Designing a minibinder against a VapC family toxin

The target is a VapC family toxin from a type II toxin-antitoxin system of Microcystis aeruginosa.

Target sequence: MSFFRIKCSNYFCATPQYHSRAQAELRRIEAENLTVIIPFPVYVETYSLILYRLGFEQATHFTQNCLESANLINPTEDQYFAAIEKARQFPDQTITIVDALTAIISTQLNLPVWSYDYHFDIMRVKVWR

Starting binder sequence: QKLTKAQLFVKMIEKQLKEFEEEDEKNKDDDDDDKESAAEEFLKLISKLIIAIEDAEEIMKKQ

Folding the sequences together gives this model.
Amino acid sequence: MSFFRIKCSNYFCATPQYHSRAQAELRRIEAENLTVIIPFPVYVETYSLILYRLGFEQATHFTQNCLESANLINPTEDQYFAAIEKARQFPDQTITIVDALTAIISTQLNLPVWSYDYHFDIMRVKVWR
Amino acid sequence: QKLTKAQLFVKMIEKQLKEFEEEDEKNKDDDDDDKESAAEEFLKLISKLIIAIEDAEEIMKKQ
């Protein structure tokens, strides 16, 4: 499955497929009553996107909803240093520190990552399906 | 009737996707083909979440 490479196809031939897959995955989360853990840095990046694209009011609502619906985890300093080292193991990949941090936390908790990003396969992290 | 955290999470994501889809629709007449879809950017960001099976509170205590 390769839905994520189409920034210009854009009139959204890939977008309906992302939404269809995402909707199915959301139905599973709801049906199985799964708990979602969000690393704070992921929340920060998401808030920034909402702020820049939609504005302050929408970003504020996202924060309130996120606090009610998910479990935010603040990484430890040691987890940040482990993430920095993890990313250095793959210098030819564009793995961000946030990606590596999610991988470190996932491994330490022995819980899978919900992701469409192949970098988690490269880092050999369990991916939720 | 009280919604579970899972139901609230799903509603949040669906709302956010809808808002980004509406934003993308307002920009479809823009000839800037380099601009990435807001909905796609959002999906890329949330593709870094960790799924727990049940008792996240107990799991979080181990953190």

The site combines largely hydrophobic helical surfaces with strands around target Ile37 and a loop carrying target Trp114. The 63-residue binder meets it with three helices and a short strand. All structures and outcomes here are computed predictions, untested by experiment. Each step mutates the binder and is compared with the parent sequence, the best design up to that point.

1. What does Ala6Met/Asp24Phe do? It is predicted to destabilize the complex severely, and the model no longer places the binder reliably. In the parent sequence, Ala6 of the first helix rests against target Ile29 and Asn33, while Asp24 only grazes target Arg53. Methionine may be too bulky for alanine's space, but neither mutation can be singled out. The parent sequence stays.

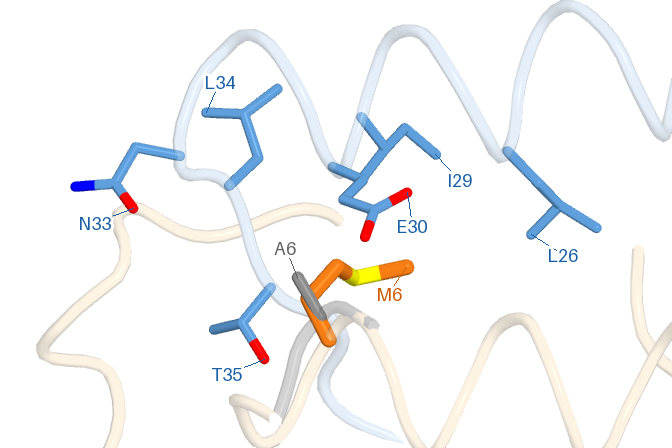
Ala6Met near target Ile29 and Asn33, with the old side chain in gray, the new one in orange and target residues in blue. Throughout, dashed lines are the polar contacts of just the one model drawn; only those that persist from model to model count as bonds in the text.

2. How does Glu14Asp/Glu36Ala/Ile59Thr fare? Predicted affinity is about the same, so the mutations are dropped. The shorter Asp14 loses the salt bridge to target Arg27, and Thr59 in the third helix gives up isoleucine's contact with target Leu111. Loop residue 36 still hydrogen-bonds to target Arg53 through its backbone. The lost contacts may be dispensable, or offset by new packing from binder Leu8 and Phe9.

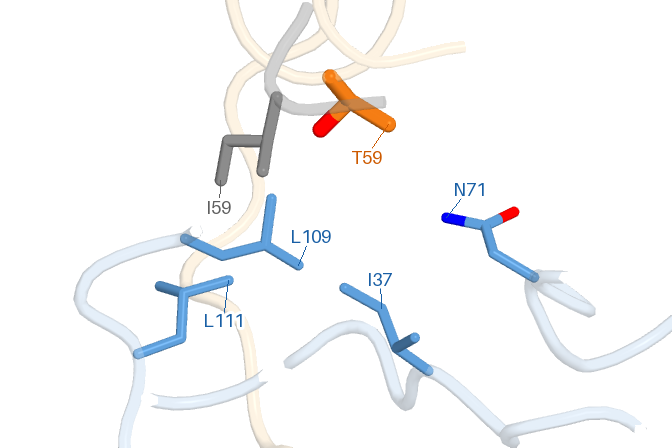
Ile59Thr with target Ile37, Leu109 and Leu111.

3. What comes of Lys28Phe/Met60Tyr? The modelled interaction hardly changes, and the parent sequence stands. Loop position 28 makes no lasting contact as either residue. In the third helix, Tyr60 loses methionine's packing against target Asn71 and Ile73, which suggests that this contact contributes little.

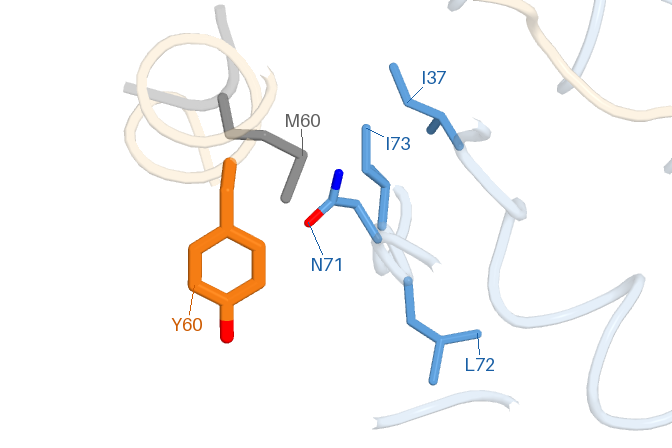
Met60Tyr with target Asn71 and Ile73.

4. What about Lys5Tyr/Glu14Thr/Ile50Leu? Predicted binding stays level, and nothing is carried forward. Tyr5 settles against target Ser69, which lysine only brushed, while Thr14 forfeits the salt bridge to target Arg27. In the binder's strand, Leu50 preserves the backbone pairing with target Ile37 and adds target Ser106 and Val113 to its neighbors. Either branched hydrophobic residue seems to suit this spot.

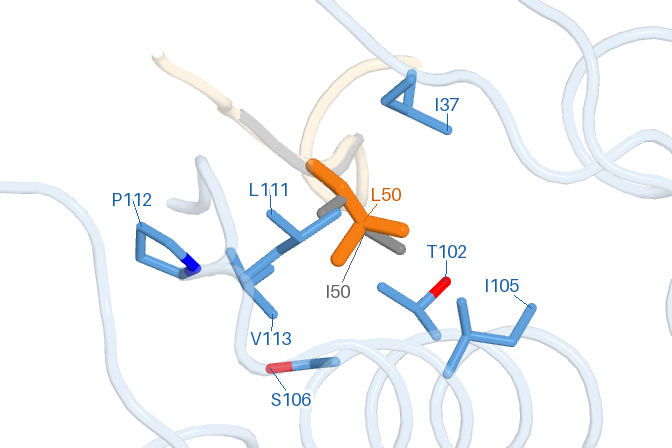
Ile50Leu among target Ile37, Thr102, Ile105, Ser106, Leu111 and Val113.

5. Where does Leu8Lys/Phe20Leu/Ser47Asn lead? Predicted affinity is higher, and this becomes the parent sequence. Lys8 keeps leucine's contact with target Ser69 and also lies against Glu68, where a positive charge may be welcome. Leu20 retains only target Leu54 from phenylalanine's broader patch. In the loop before the strand, Asn47 keeps the backbone hydrogen bond to target Ser115 and reaches Tyr116 as well. The added contacts plausibly help, although the credit belongs to the trio.

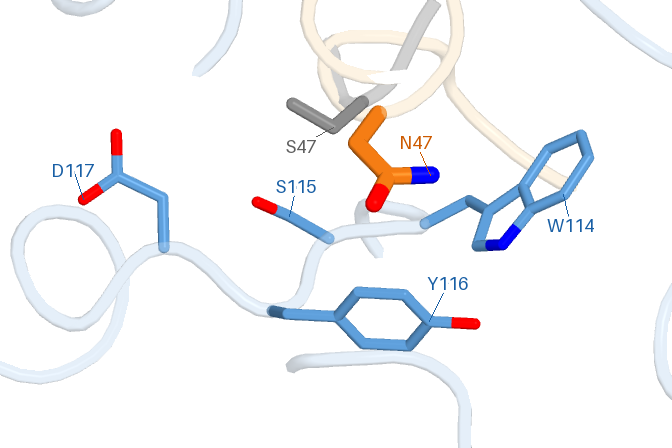
Ser47Asn beside target Trp114, Ser115 and Tyr116.

6. What is the effect of Leu43Ser/Glu54Ala? The modelled interaction gets weaker, and the pair is discarded. Leu43 in the second helix packs against target Tyr18, whereas serine touches Phe12 instead, and binder Ile46 loses target Trp114. Loop position 54 only skims target Thr35 before and after. A small polar residue at 43 probably covers this aromatic surface poorly, though it is not tested alone.

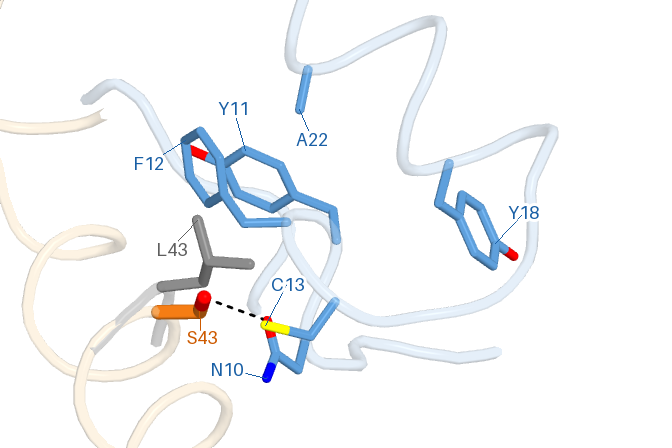
Leu43Ser near target Phe12, Tyr18 and Ala22.

7. What happens with Leu49Val/Ile51Leu? The pair is predicted to stabilize the complex and joins the parent sequence. Both strand residues keep their backbone hydrogen bonds, to target Trp114 and Pro112 respectively. Val49 still packs against target Val36 and Ile38 but trades Val42 for Trp114. Leu51 adds target Val36 to its contacts with Ile29, Leu34, Trp114 and Trp128. With the chemistry so similar, a better fit of shapes is the likely explanation.

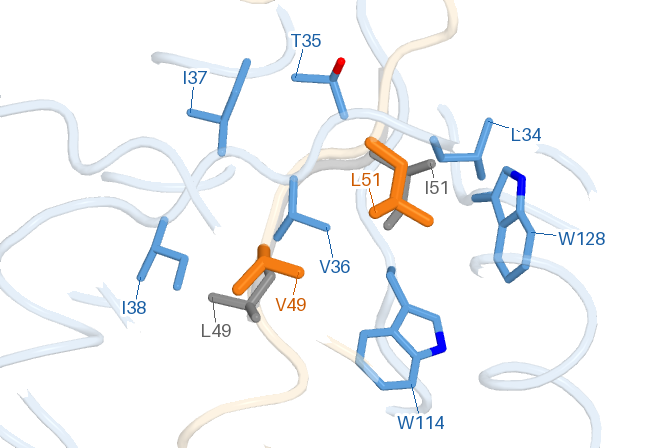
Leu49Val and Ile51Leu with target Leu34, Val36, Ile38, Trp114 and Trp128.

8. How does the complex respond to Ala38Ser/Ile59Val? Its predicted stability is essentially unchanged, so the parent sequence remains. Ser38 in the second helix adds a hydrogen bond to target Arg53, which alanine simply leaned on. The smaller Val59 holds target Ile37 and Leu111 but loses Thr35 and Leu109. Gain and loss may cancel, or both may be minor.

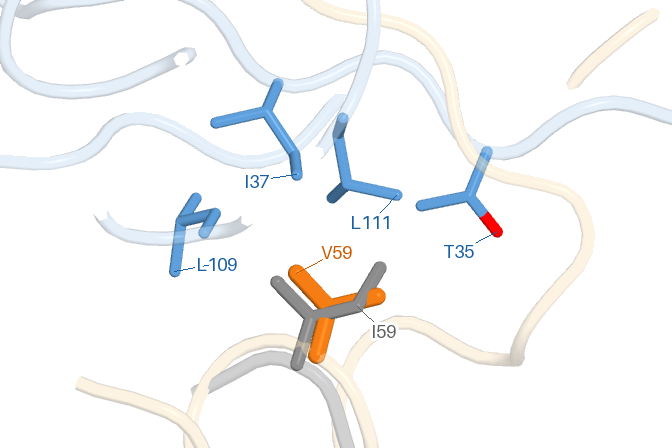
Ile59Val with target Thr35, Ile37, Leu109 and Leu111.

9. What follows from Leu43Gln/Glu54Lys? Predicted affinity is much lower, and both are rejected. Leucine packs against target Tyr18 and Ala22, but glutamine makes only glancing contact with Ala22 and Tyr116. Lys54 preserves the backbone hydrogen bond to target Thr35. Elsewhere, binder Lys35 comes close to the similarly charged target Arg53. A polar residue at 43 again looks costly, but both such variants also remove Glu54, so the cause is uncertain.

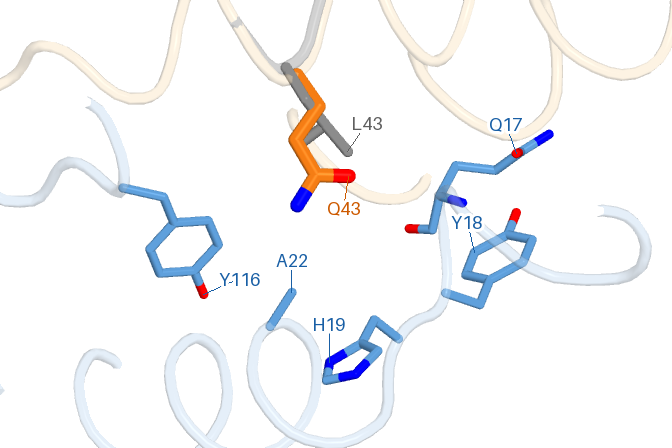
Leu43Gln near target Tyr18, Ala22 and Tyr116.

10. What does Lys15Arg/Glu40Asp bring? Predicted binding is much as before, and neither is kept. Lys15 in the first helix only brushes target His61 and Asn65, and arginine finds no steady partner. Position 40 in the second helix shifts from grazing target Pro16 to grazing His19. Conserving charge at such peripheral positions probably leaves little to change.

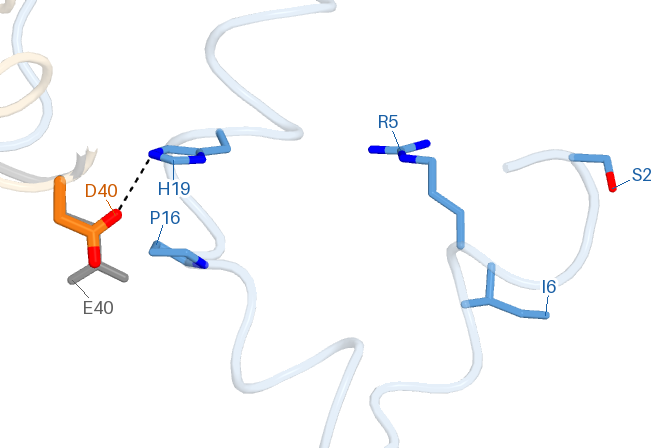
Glu40Asp near target Pro16 and His19.

11. And Glu19Asp/Asn47Leu? The modelled interaction holds steady, leaving the parent sequence in place. Either acid at 19 sits at the fringe of target Leu54 and Gln58. Leu47 cannot make asparagine's side-chain hydrogen bonds to the target backbone, yet it still packs against target Trp114 and Tyr116 and keeps its backbone bond to Ser115. Those side-chain bonds therefore appear replaceable.

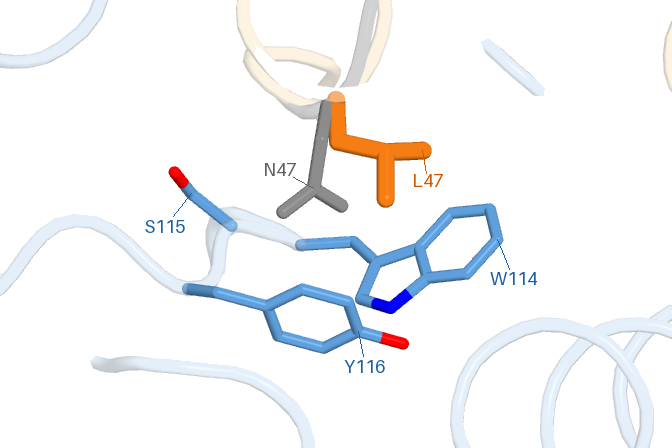
Asn47Leu beside target Trp114, Ser115 and Tyr116.

12. How does Phe9Tyr/Glu36Arg turn out? It is predicted to diminish binding sharply, leaving no dependable bound pose, and is set aside. Phe9 of the first helix normally sits among target Leu26, Ile29, Val36 and Trp114, a nonpolar setting that may not accommodate a hydroxyl group. Arg36 could also be repelled by target Arg53, which glutamate lightly touched. Either or both could be responsible.

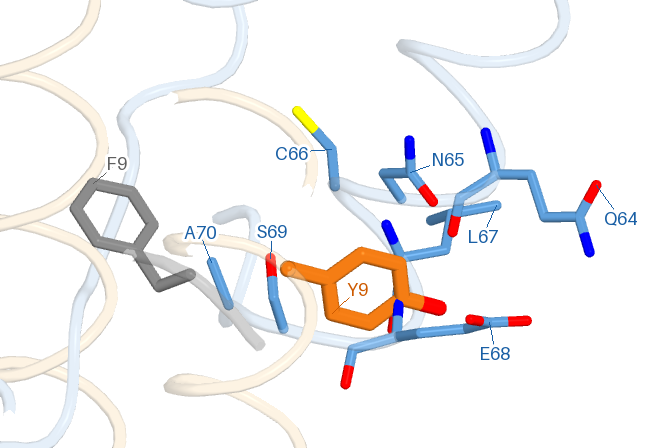
Phe9Tyr, with the variant laid onto the parent sequence's pose, shown with target Asn65, Cys66, Glu68 and Ser69.

13. What results from Leu43Phe/Ala52Ser? The pair is predicted to boost binding and is carried forward. Where leucine met target Tyr18 and Ala22, Phe43 spans Phe12, Ala22, Trp114 and Tyr116. In the strand, Ser52 repeats alanine's backbone pairing with target Thr35 and its contact with Leu111. A large ring nestling among aromatic neighbors is the likelier source of the gain, and fits the poorer showing of serine and glutamine at 43, though it is not isolated.

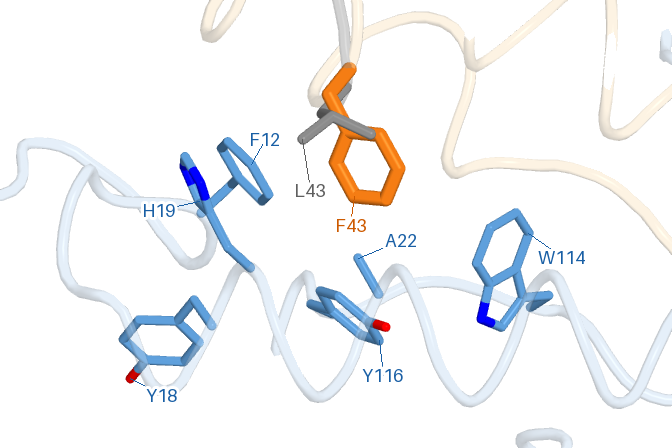
Leu43Phe among target Phe12, Ala22, Trp114 and Tyr116.

14. What does Lys8Ala/Phe9Tyr/Phe42His change? The modelled interaction gets far weaker, so the parent sequence is retained. Ala8 loses target Glu68, and Tyr9 keeps target Val36 but loses Trp114. In the second helix, the more polar His42 still meets target Ile50 but no longer Thr46. Both variants containing Tyr9 fare badly, which casts suspicion on its hydroxyl, although each has other mutations.

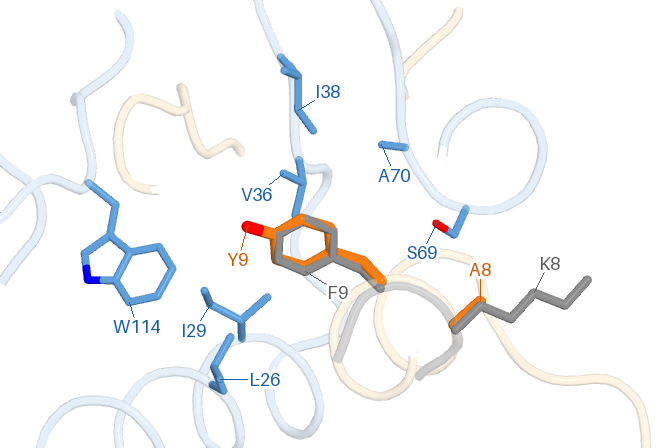
Lys8Ala and Phe9Tyr with target Val36, Ser69 and Trp114.

15. How does Gln16Asn/Glu23Phe compare? Predicted affinity barely moves, and the pair is not adopted. In the first helix, the shorter Asn16 largely withdraws from target Ile50. Phe23 keeps glutamate's contact with target Leu54 and adds Arg53. The extra packing may merely make up for the loss.

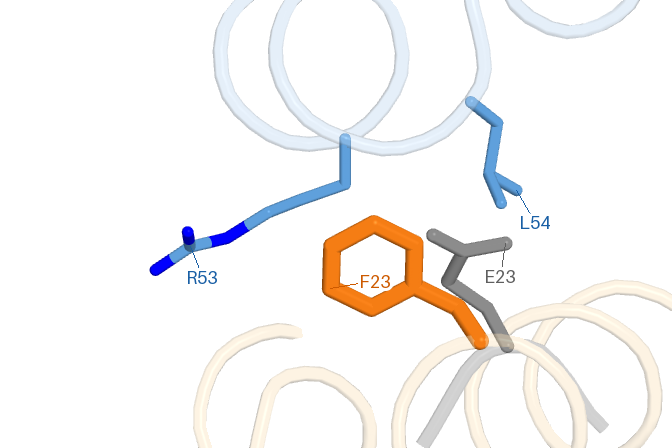
Glu23Phe next to target Arg53 and Leu54.

16. What is the outcome of Lys5Pro/Ile13Val/Gln16Asn? The complex is predicted to be about as stable, and the parent sequence stays. Pro5 still touches target Ser69 but loses lysine's hydrogen bond to Asn71, perhaps tolerated because proline can sit near the start of a helix. Val13 maintains the contact with target Leu26, and Asn16 again loosens from target Ile50. These contacts seem to allow some trimming.

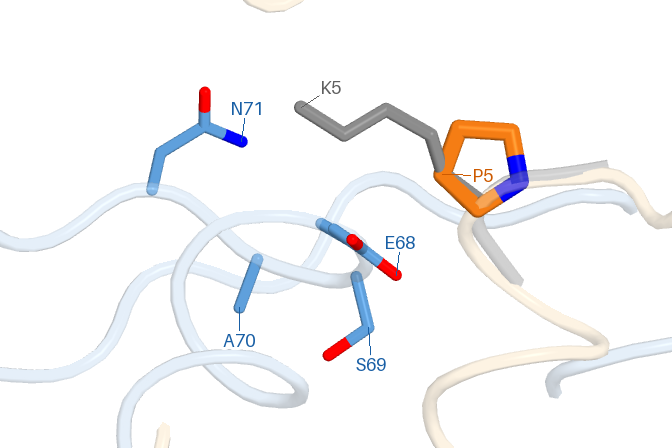
Lys5Pro near target Ser69 and Asn71.

The best design is the one from step 13, combining Leu8Lys/Phe20Leu/Ser47Asn, Leu49Val/Ile51Leu and Leu43Phe/Ala52Ser. Its predicted affinity is far higher than that of the starting binder, and its interface is modelled with confidence.

Final binder sequence: QKLTKAQKFVKMIEKQLKELEEEDEKNKDDDDDDKESAAEEFFKLINKVILSIEDAEEIMKKQ

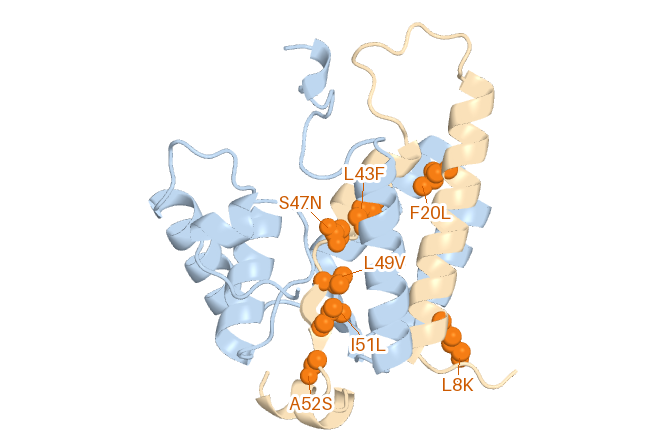
The whole final complex, with the target in pale blue, the binder in pale orange and side chains that differ from the start as orange spheres.

What does this target want from a binder? The predictions favor a strand at binder positions 49 to 52 that pairs with the target's backbone, with Val49, Leu51 and isoleucine or leucine at 50 against hydrophobic surfaces. They also favor phenylalanine at binder positions 9 and 43, both touching target Trp114. Binder Lys8 beside target Glu68, Leu20 on target Leu54 and Asn47 along the target's loop are favored as a group. Binder Glu41 and Lys48 supply salt bridges to target Arg53 and Asp99, though neither is varied.

The predictions argue against polar residues at binder position 43 and tyrosine at 9, and more tentatively against bulk at 6, arginine at 36 and histidine at 42, all judged only in combinations. Binder positions 5, 14, 16, 59 and 60 appear tolerant of the substitutions tried.